# Mutating a minibinder against a bacterial response regulator

The target was a bacterial response regulator with a CheY-like receiver domain and a winged-helix DNA-binding domain.

Target sequence: MKSLVLNMQFERIDPAKILLVEDDPNDVELIKLALENHKVVNQIDVVTDGEQALNYLHELSSSGLPARDLPRLTLLDLKLPKIDGITVLERIRNEPRTRDLIVVVMTSSSENQDLKACYQLGVNSYVVKPLGFNQFMDVSRQVGCYWMMLNQVAQTM

Starting binder sequence: PDEEIEEIIDFLENFLSEEDIEQAIKEAQEFAKRKGYGEDEEGKQQFLYALKLVGLLYMILDALERQQNQ

A model of the two together, with the target as the first chain:
Amino acid sequence: MKSLVLNMQFERIDPAKILLVEDDPNDVELIKLALENHKVVNQIDVVTDGEQALNYLHELSSSGLPARDLPRLTLLDLKLPKIDGITVLERIRNEPRTRDLIVVVMTSSSENQDLKACYQLGVNSYVVKPLGFNQFMDVSRQVGCYWMMLNQVAQTM
Amino acid sequence: PDEEIEEIIDFLENFLSEEDIEQAIKEAQEFAKRKGYGEDEEGKQQFLYALKLVGLLYMILDALERQQNQ
Repeated sequence: MKSLVLNMQFERIDPAKILLVEDDPNDVELIKLALENHKVVNQIDVVTDGEQALNYLHELSSSGLPARDLPRLTLLDLKLPKIDGITVLERIRNEPRTRDLIVVVMTSSSENQDLKACYQLGVNSYVVKPLGFNQFMDVSRQVGCYWMMLNQVAQTM
Repeated sequence: PDEEIEEIIDFLENFLSEEDIEQAIKEAQEFAKRKGYGEDEEGKQQFLYALKLVGLLYMILDALERQQNQ
């Protein structure tokens, strides 16, 4: 009994796995620098093209991994080699195990068609790089105000 | 750029701890330095970009932490 309780307590200490889908080594470096030192993050998985991203997601869907081993956050560029990021987002949203994952798109694309497609697929936030001051304010308020309200309600369920 | 830095930090104080803001500044400075930007305008622009991105990422991670603490 005590060992089972102890195991459940260790499994409840949830490392946040982050999936980073980005081919630009400068952006990978900056994002990893920001994330590696944060107390919430335990693991950052980096894939550098859309084909790697789809293979990663296929392994998650077929693996039987517990929910805590799924990425808590996916940072997704749309302009990827081989397979574009909208296709990756479609895969995430079409699979039962991953459809509710938090996805933030971080991309140089400011095309309205890309923005619309991502929001129709339920992206949690859409960030255009390089991040301008007005966009920083708008997205940060969305995260700080809206995400916190949704997270509080969802977690009490 | 100096005015924008102050505005970014003042904004982040509404959402992040002082420790997280200090760390975000340190990481943005380190990023600009690693890229060889010690020069005036390019260095400031890289620092501003990094500060905004790191600040936003910290806010996202803080939201995820709140989910875990529920």

All structures and binding outcomes here were predicted by a model, and experiments might show otherwise.

## 1. L53M, Y58I, M59Q, E65M

L53M, Y58I, M59Q and E65M left computed binding about level, so the starting design remained the running best. On binder helix 3, Met53 kept leucine's contacts with target Leu30 and Met106 and added Leu131, while Gln59 gained a hydrogen bond to target Ser140. However, Ile58 lost target Ala34 and only grazed His38, and uncharged Met65 gave up a salt bridge to target Lys39. Gains and losses may have cancelled.

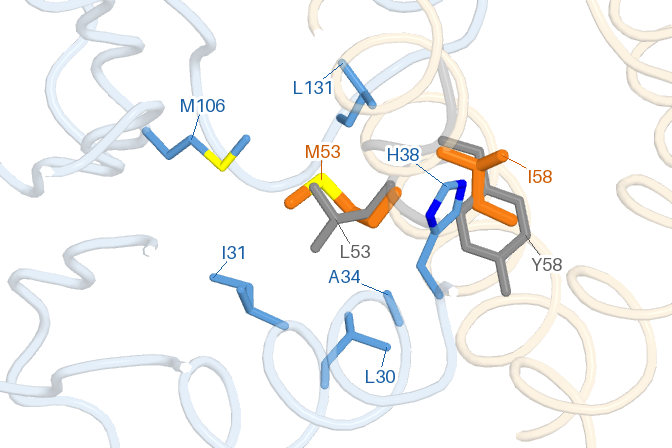
L53M and Y58I near target Leu30, Ala34, His38, Met106 and Leu131, with old side chains gray, new ones orange and target residues blue. These views use one predicted model apiece and draw its polar contacts as dashes; the text counts only contacts that most of the models share.

## 2. F11V, N69Q

The design with F11V and N69Q scored about the same as the running best and was not kept. On binder helix 1, Phe11 had covered target Phe136, Met137, Ser140 and Arg141. The smaller valine lay against Phe133, Phe136 and Met137, apparently preserving enough nonpolar packing. Binder position 69 made no lasting contact before or after.

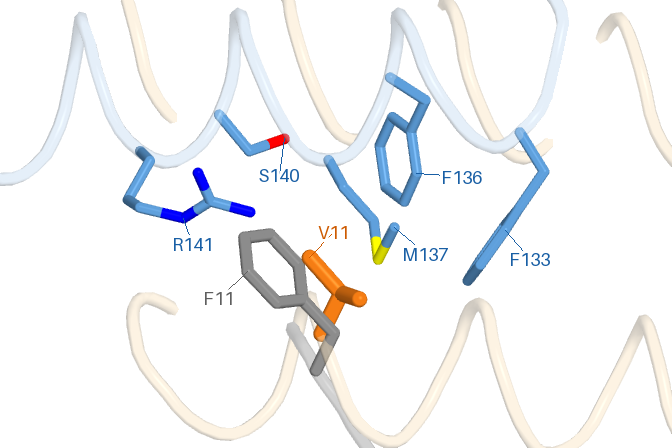
F11V beside target Phe133, Phe136, Met137, Ser140 and Arg141.

## 3. F15V, D20N, L53F, Y58F

With F15V, D20N, L53F and Y58F, predicted affinity was far lower, and the running best stood. Binder Val15 lost phenylalanine's contact with target Gly144, Phe58 kept target His38 but lost Ala34, and Asn20 merely brushed that histidine. Binder Phe53 added target Ile31 and Lys129 to its neighbours. Its rigid ring may have crowded the site, or valine may have left the surface over the glycine uncovered, but neither change was tested alone.

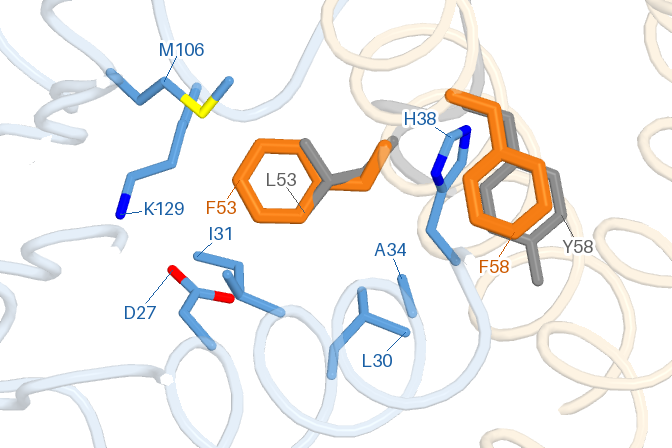
L53F and Y58F among target Leu30, Ile31, Ala34, His38, Met106 and Lys129.

## 4. E4P, F11N, F31W, Y49F

E4P, F11N, F31W and Y49F made the design less likely to bind, by the model, and were dropped. Lacking a hydroxyl, binder Phe49 lost the hydrogen bond to target Asp27. Binder Asn11 bonded to target Ser140 but set a polar amide against nonpolar Phe136 and Met137. Either change could have outweighed the new contact between binder Trp31 and target Leu33. Binder Pro4 still met target Phe133.

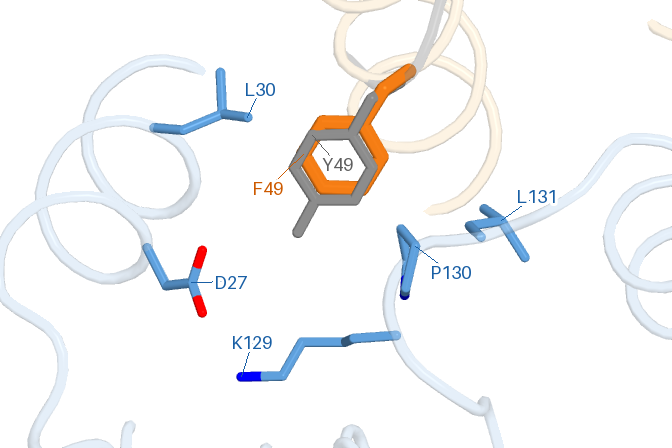
Y49F with target Asp27, Leu30, Pro130 and Leu131.

## 5. F15N, E30V, Y58T, L64E

Under F15N, E30V, Y58T and L64E, the modelled interface deteriorated sharply, and none was retained. Binder Asn15 no longer reached target Gly144, Thr58 lost target Ala34, and position 30 stayed peripheral. Binder Glu64 traded packing against target Leu73 and a backbone hydrogen bond to Arg72 for a salt bridge with that arginine. Polar links to target Asp14, Asp27 and Lys39 also vanished. As in design 3, removing binder Phe15 was one plausible cause.

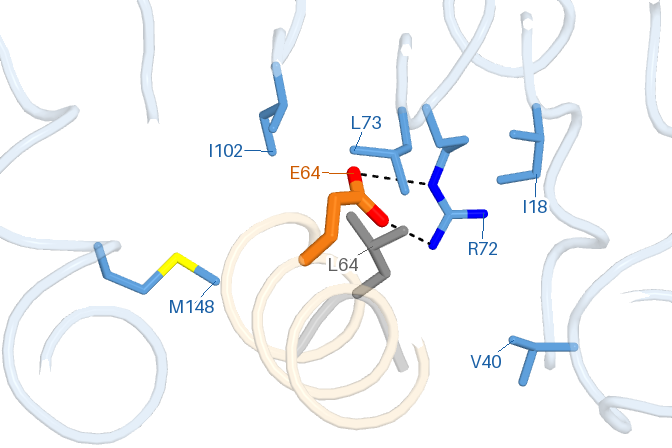
L64E near target Val40, Arg72 and Leu73.

## 6. E4R, L61A, L64R, Q68S

The combination of E4R, L61A, L64R and Q68S scored far below the running best and was discarded. The model could not place this binder reliably, so only the old contacts offered clues. Binder Leu61 had nestled among target Leu35, His38 and Val41, a space alanine would probably underfill. Binder Leu64 had lain by target Leu73 and Arg72, where another positive charge might be repelled.

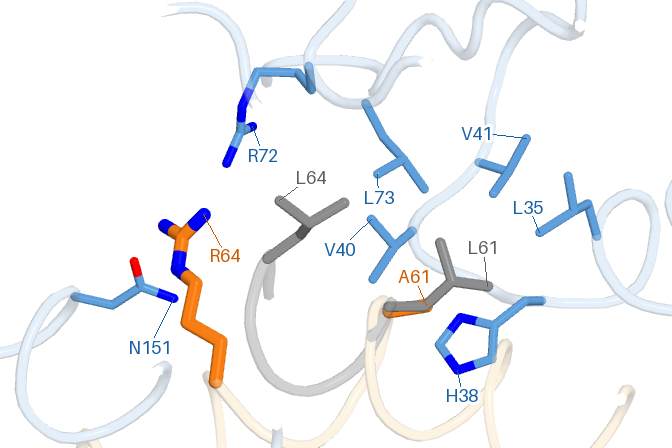
L64R and L61A, overlaid on the earlier design's pose, near target Leu35, His38, Val41, Arg72 and Leu73.

## 7. I8K, Y49H, K52A, L57K

After I8K, Y49H, K52A and L57K, computed binding went down steeply, leaving the running best unchanged. No dependable binding position emerged. Binder Ile8 had touched target Phe133 and Phe136, and Leu57 had touched target Ile31 and Leu75, so lysines there would likely bury charge in nonpolar patches. The other mutations replaced side chains that had hydrogen-bonded to target Asp27 and the Leu131 backbone.

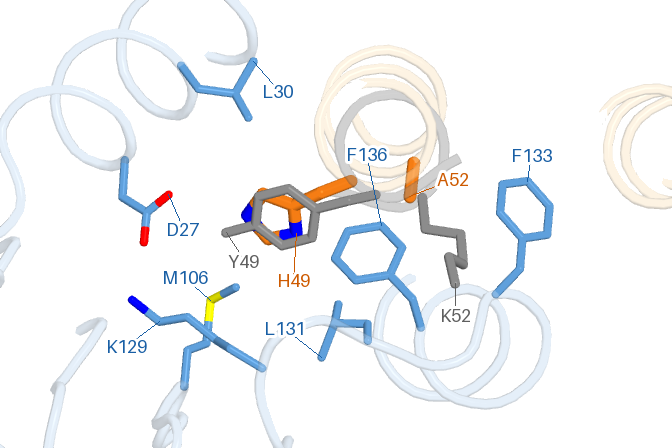
Y49H and K52A with target Asp27, Leu30, Leu131 and Phe136.

## 8. E27L, K52R

E27L and K52R improved the modelled interface, and this design became the running best. On binder helix 2, Leu27 kept target Leu33 and replaced a hydrogen bond to Asn37 with packing. On helix 3, Arg52 preserved lysine's hydrogen bond to the target Leu131 backbone and also reached Phe133. Binder Leu56 gained target Leu131 and Phe136, although the salt bridge to target Lys39 was lost. Leucine suits a nonpolar neighbour and arginine's flat end can lie against aromatic rings, so either mutation may have helped.

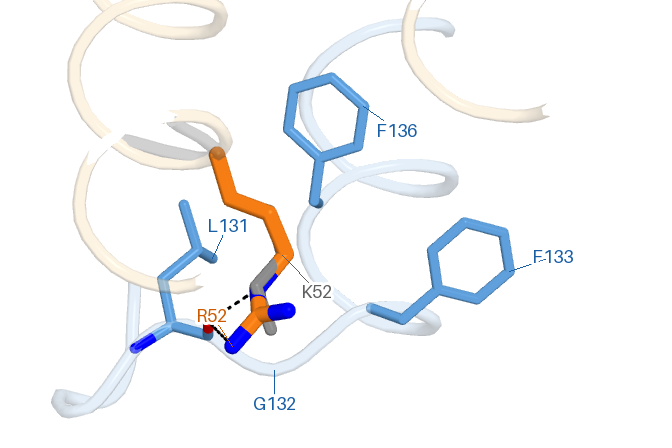
K52R beside target Leu131, Gly132, Phe133 and Phe136.

## 9. A50S, L53A

Adding A50S and L53A to design 8 left predicted affinity essentially unchanged, and neither was carried forward. Binder Ser50 still met target Leu30, while Ala53 lost target Met106 and only skimmed Leu30 and Leu131. A large side chain at 53 thus seemed dispensable, though a new hydrogen bond from binder Tyr58 to the target Ala34 backbone may have compensated.

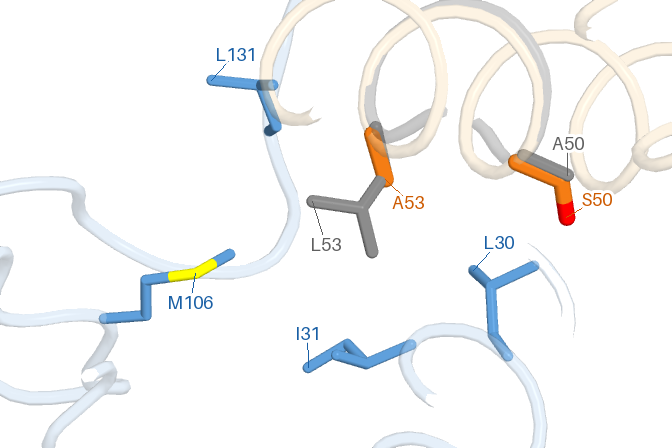
L53A and A50S near target Leu30, Ile31, Met106 and Leu131.

## 10. L57V, M59I

With L57V and M59I, the design was about as likely to bind, by the model, and the running best held. Binder Val57 touched target Ala34 and Leu35 in place of Ile31 and Leu75. Binder Ile59 kept target Ser140 and added Val143. This stretch appeared to accept different nonpolar shapes.

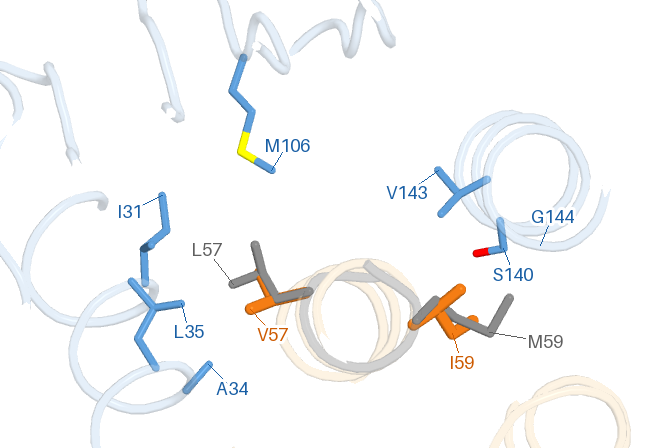
L57V and M59I among target Ile31, Ala34, Leu35, Ser140 and Val143.

## 11. L12Q, R52L

L12Q and R52L lowered predicted affinity and were set aside. Binder Leu52 kept only target Phe136, and its side chain could not hydrogen-bond to the Leu131 backbone. Binder Gln12 lost contact with target Phe136, as did binder Ile8 and Phe11. Both the missing bond and the thinner cover over that ring could have contributed.

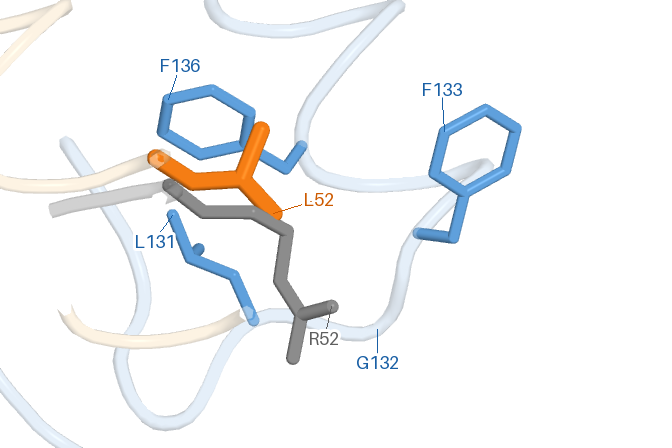
R52L with target Leu131, Gly132, Phe133 and Phe136.

## 12. L27T, Y49D, L56K, Y58Q

The design carrying L27T, Y49D, L56K and Y58Q was far less likely to bind, by the model, and was rejected. Its placement was too uncertain to assign contacts. Binder Leu56 had sat among target Leu131, Phe136, Val139 and Ser140, and Tyr49 against target Leu30 and Pro130. Charges probably suited these largely nonpolar sites poorly, though the other mutations may also have cost packing.

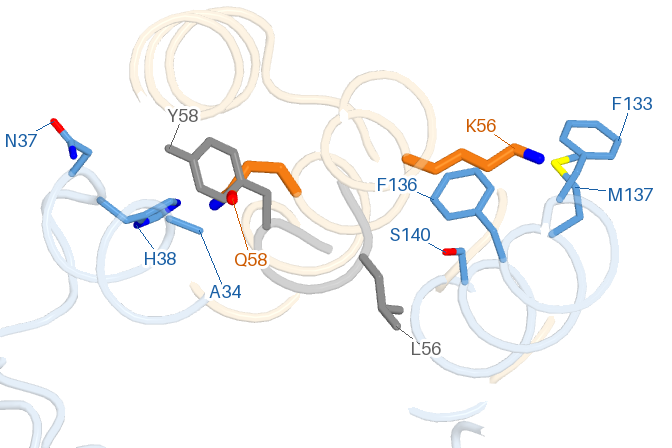
L56K and Y58Q, overlaid on the earlier design's pose, near target Ala34, His38, Phe136 and Ser140.

## 13. L12F, F31L

With L12F and F31L, computed binding went down, so design 8 remained the running best. Binder Phe12 met target Phe136 as leucine had, and Leu31 kept target Leu30 while adding Leu33. Nearby, binder Leu27 shifted from target Leu33 to Ala34, and binder Lys35 lost its hydrogen bond to target Asn26. These mixed changes did not clearly explain the decline.

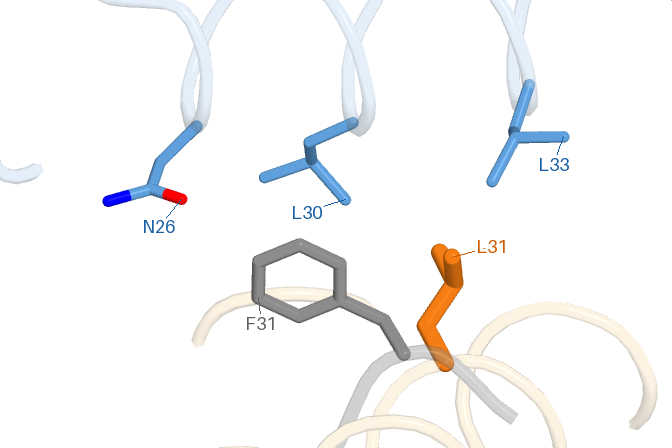
F31L beside target Asn26, Leu30 and Leu33.

## 14. L12F, Q23G, E65Y, Q67E

L12F, Q23G, E65Y and Q67E together scored below the running best and were not adopted. Binder Tyr65 kept target Val40 and added Ile13, whereas Glu67 lost target Asn151. Gly23 removed only a marginal contact, but glycine may have loosened binder helix 2. L12F, shared with design 13, was also a suspect, although it still touched target Phe136.

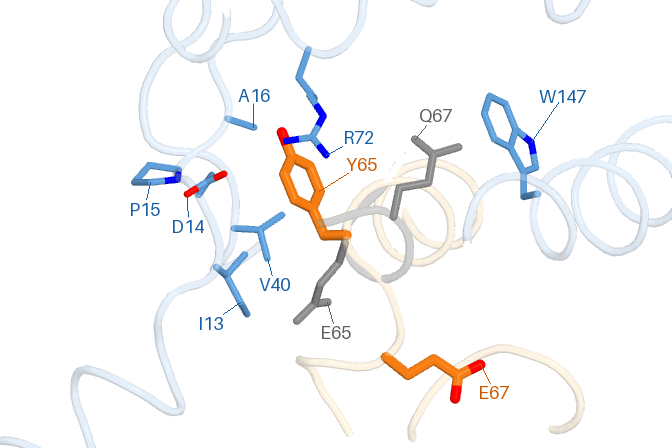
E65Y and Q67E near target Ile13, Val40, Arg72 and Trp147.

## 15. E7A, L53M, Y58F, Q67A

With E7A, L53M, Y58F and Q67A, predicted affinity was higher, making this the running best. Binder Met53 exchanged target Met106 for Leu131, and Phe58 held target Ala34 and His38 without a hydroxyl. Binder Ala7 still met target Phe133, while Ala67 only grazed target Met148 and Asn151. Shedding polar groups beside nonpolar surfaces may have helped. No single mutation could be credited, and L53M and Y58F had each appeared in designs that brought no gain.

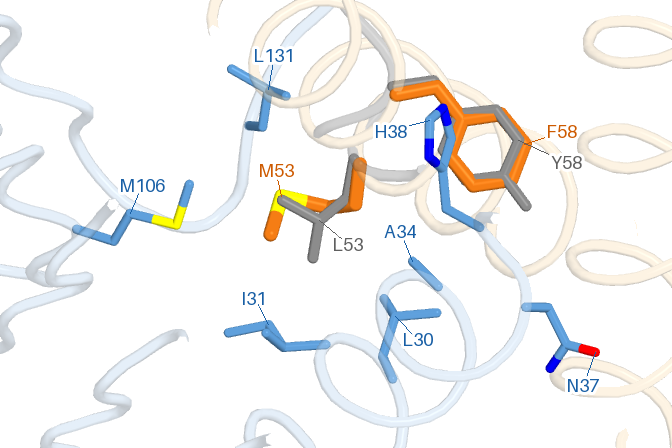
L53M and Y58F with target Leu30, Ala34, His38, Met106 and Leu131.

## 16. E4D, A7F, F11W, Q68Y

E4D, A7F, F11W and Q68Y scored roughly level with design 15 and were not kept. Binder Trp11 retained phenylalanine's contacts and added a hydrogen bond to target Ser140. Binder Asp4 lost target Phe133, Phe7 moved from that ring to target Met137, and Tyr68 rested against target Arg72 instead of hydrogen-bonding to it. The larger rings brought no evident net benefit.

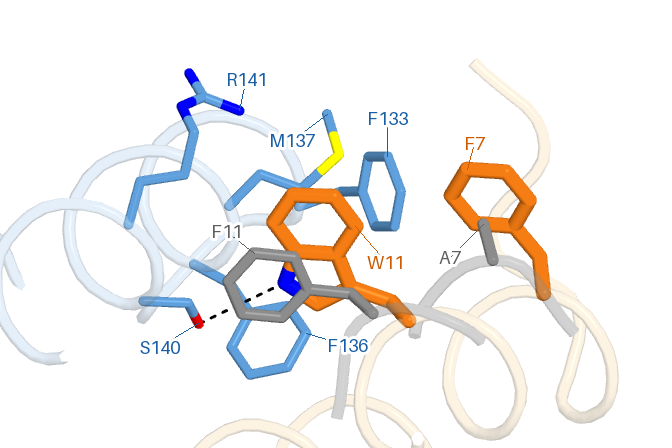
F11W and A7F beside target Phe133, Phe136, Met137, Ser140 and Arg141.

## The final design and what the predictions favored

Design 15 was the best overall and scored far above the start. It carried E7A, E27L, K52R, L53M, Y58F and Q67A.

Final binder sequence: PDEEIEAIIDFLENFLSEEDIEQAIKLAQEFAKRKGYGEDEEGKQQFLYALRMVGLLFMILDALERAQNQ

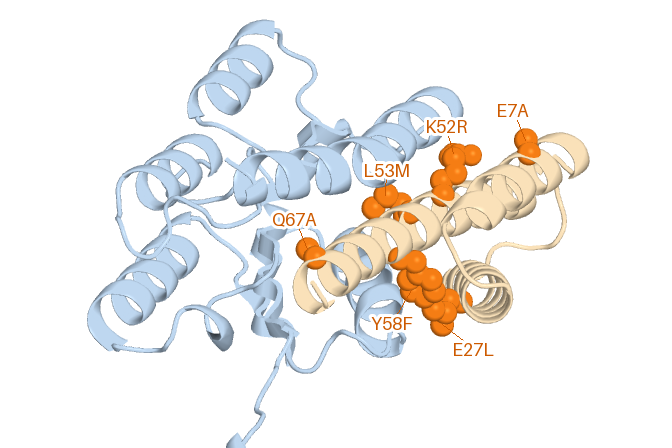
The final complex, with the target pale blue, the binder pale orange and side chains that differ from the start as orange spheres.

The predictions favored a largely nonpolar face on binder helix 3, with Leu56 against target Leu131 and Phe136, Leu57 against Ile31, Ile60 against Val143 and Trp147, Leu61 against Leu35 and Val41, and Leu64 against Leu73. On helix 1, binder Ile8, Phe11 and Leu12 covered the target patch around Phe136, and the large ring of binder Phe15 reached target Gly144. Hydrogen bond donors bordered this core, with binder Tyr49 bonding to target Asp27 and Arg52 to the target Leu131 backbone.

Within combined mutations, the model preferred leucine at binder position 27, arginine at 52, methionine at 53, phenylalanine at 58 and alanine at 7 and 67. It tolerated valine or tryptophan at 11, alanine at 53 and valine at 57. It disfavored designs that put charge at binder positions 8, 49, 56, 57 or 64, shrank Phe15 or Leu61, replaced Leu12 or removed the donor at 52, although none of these changes was tested alone.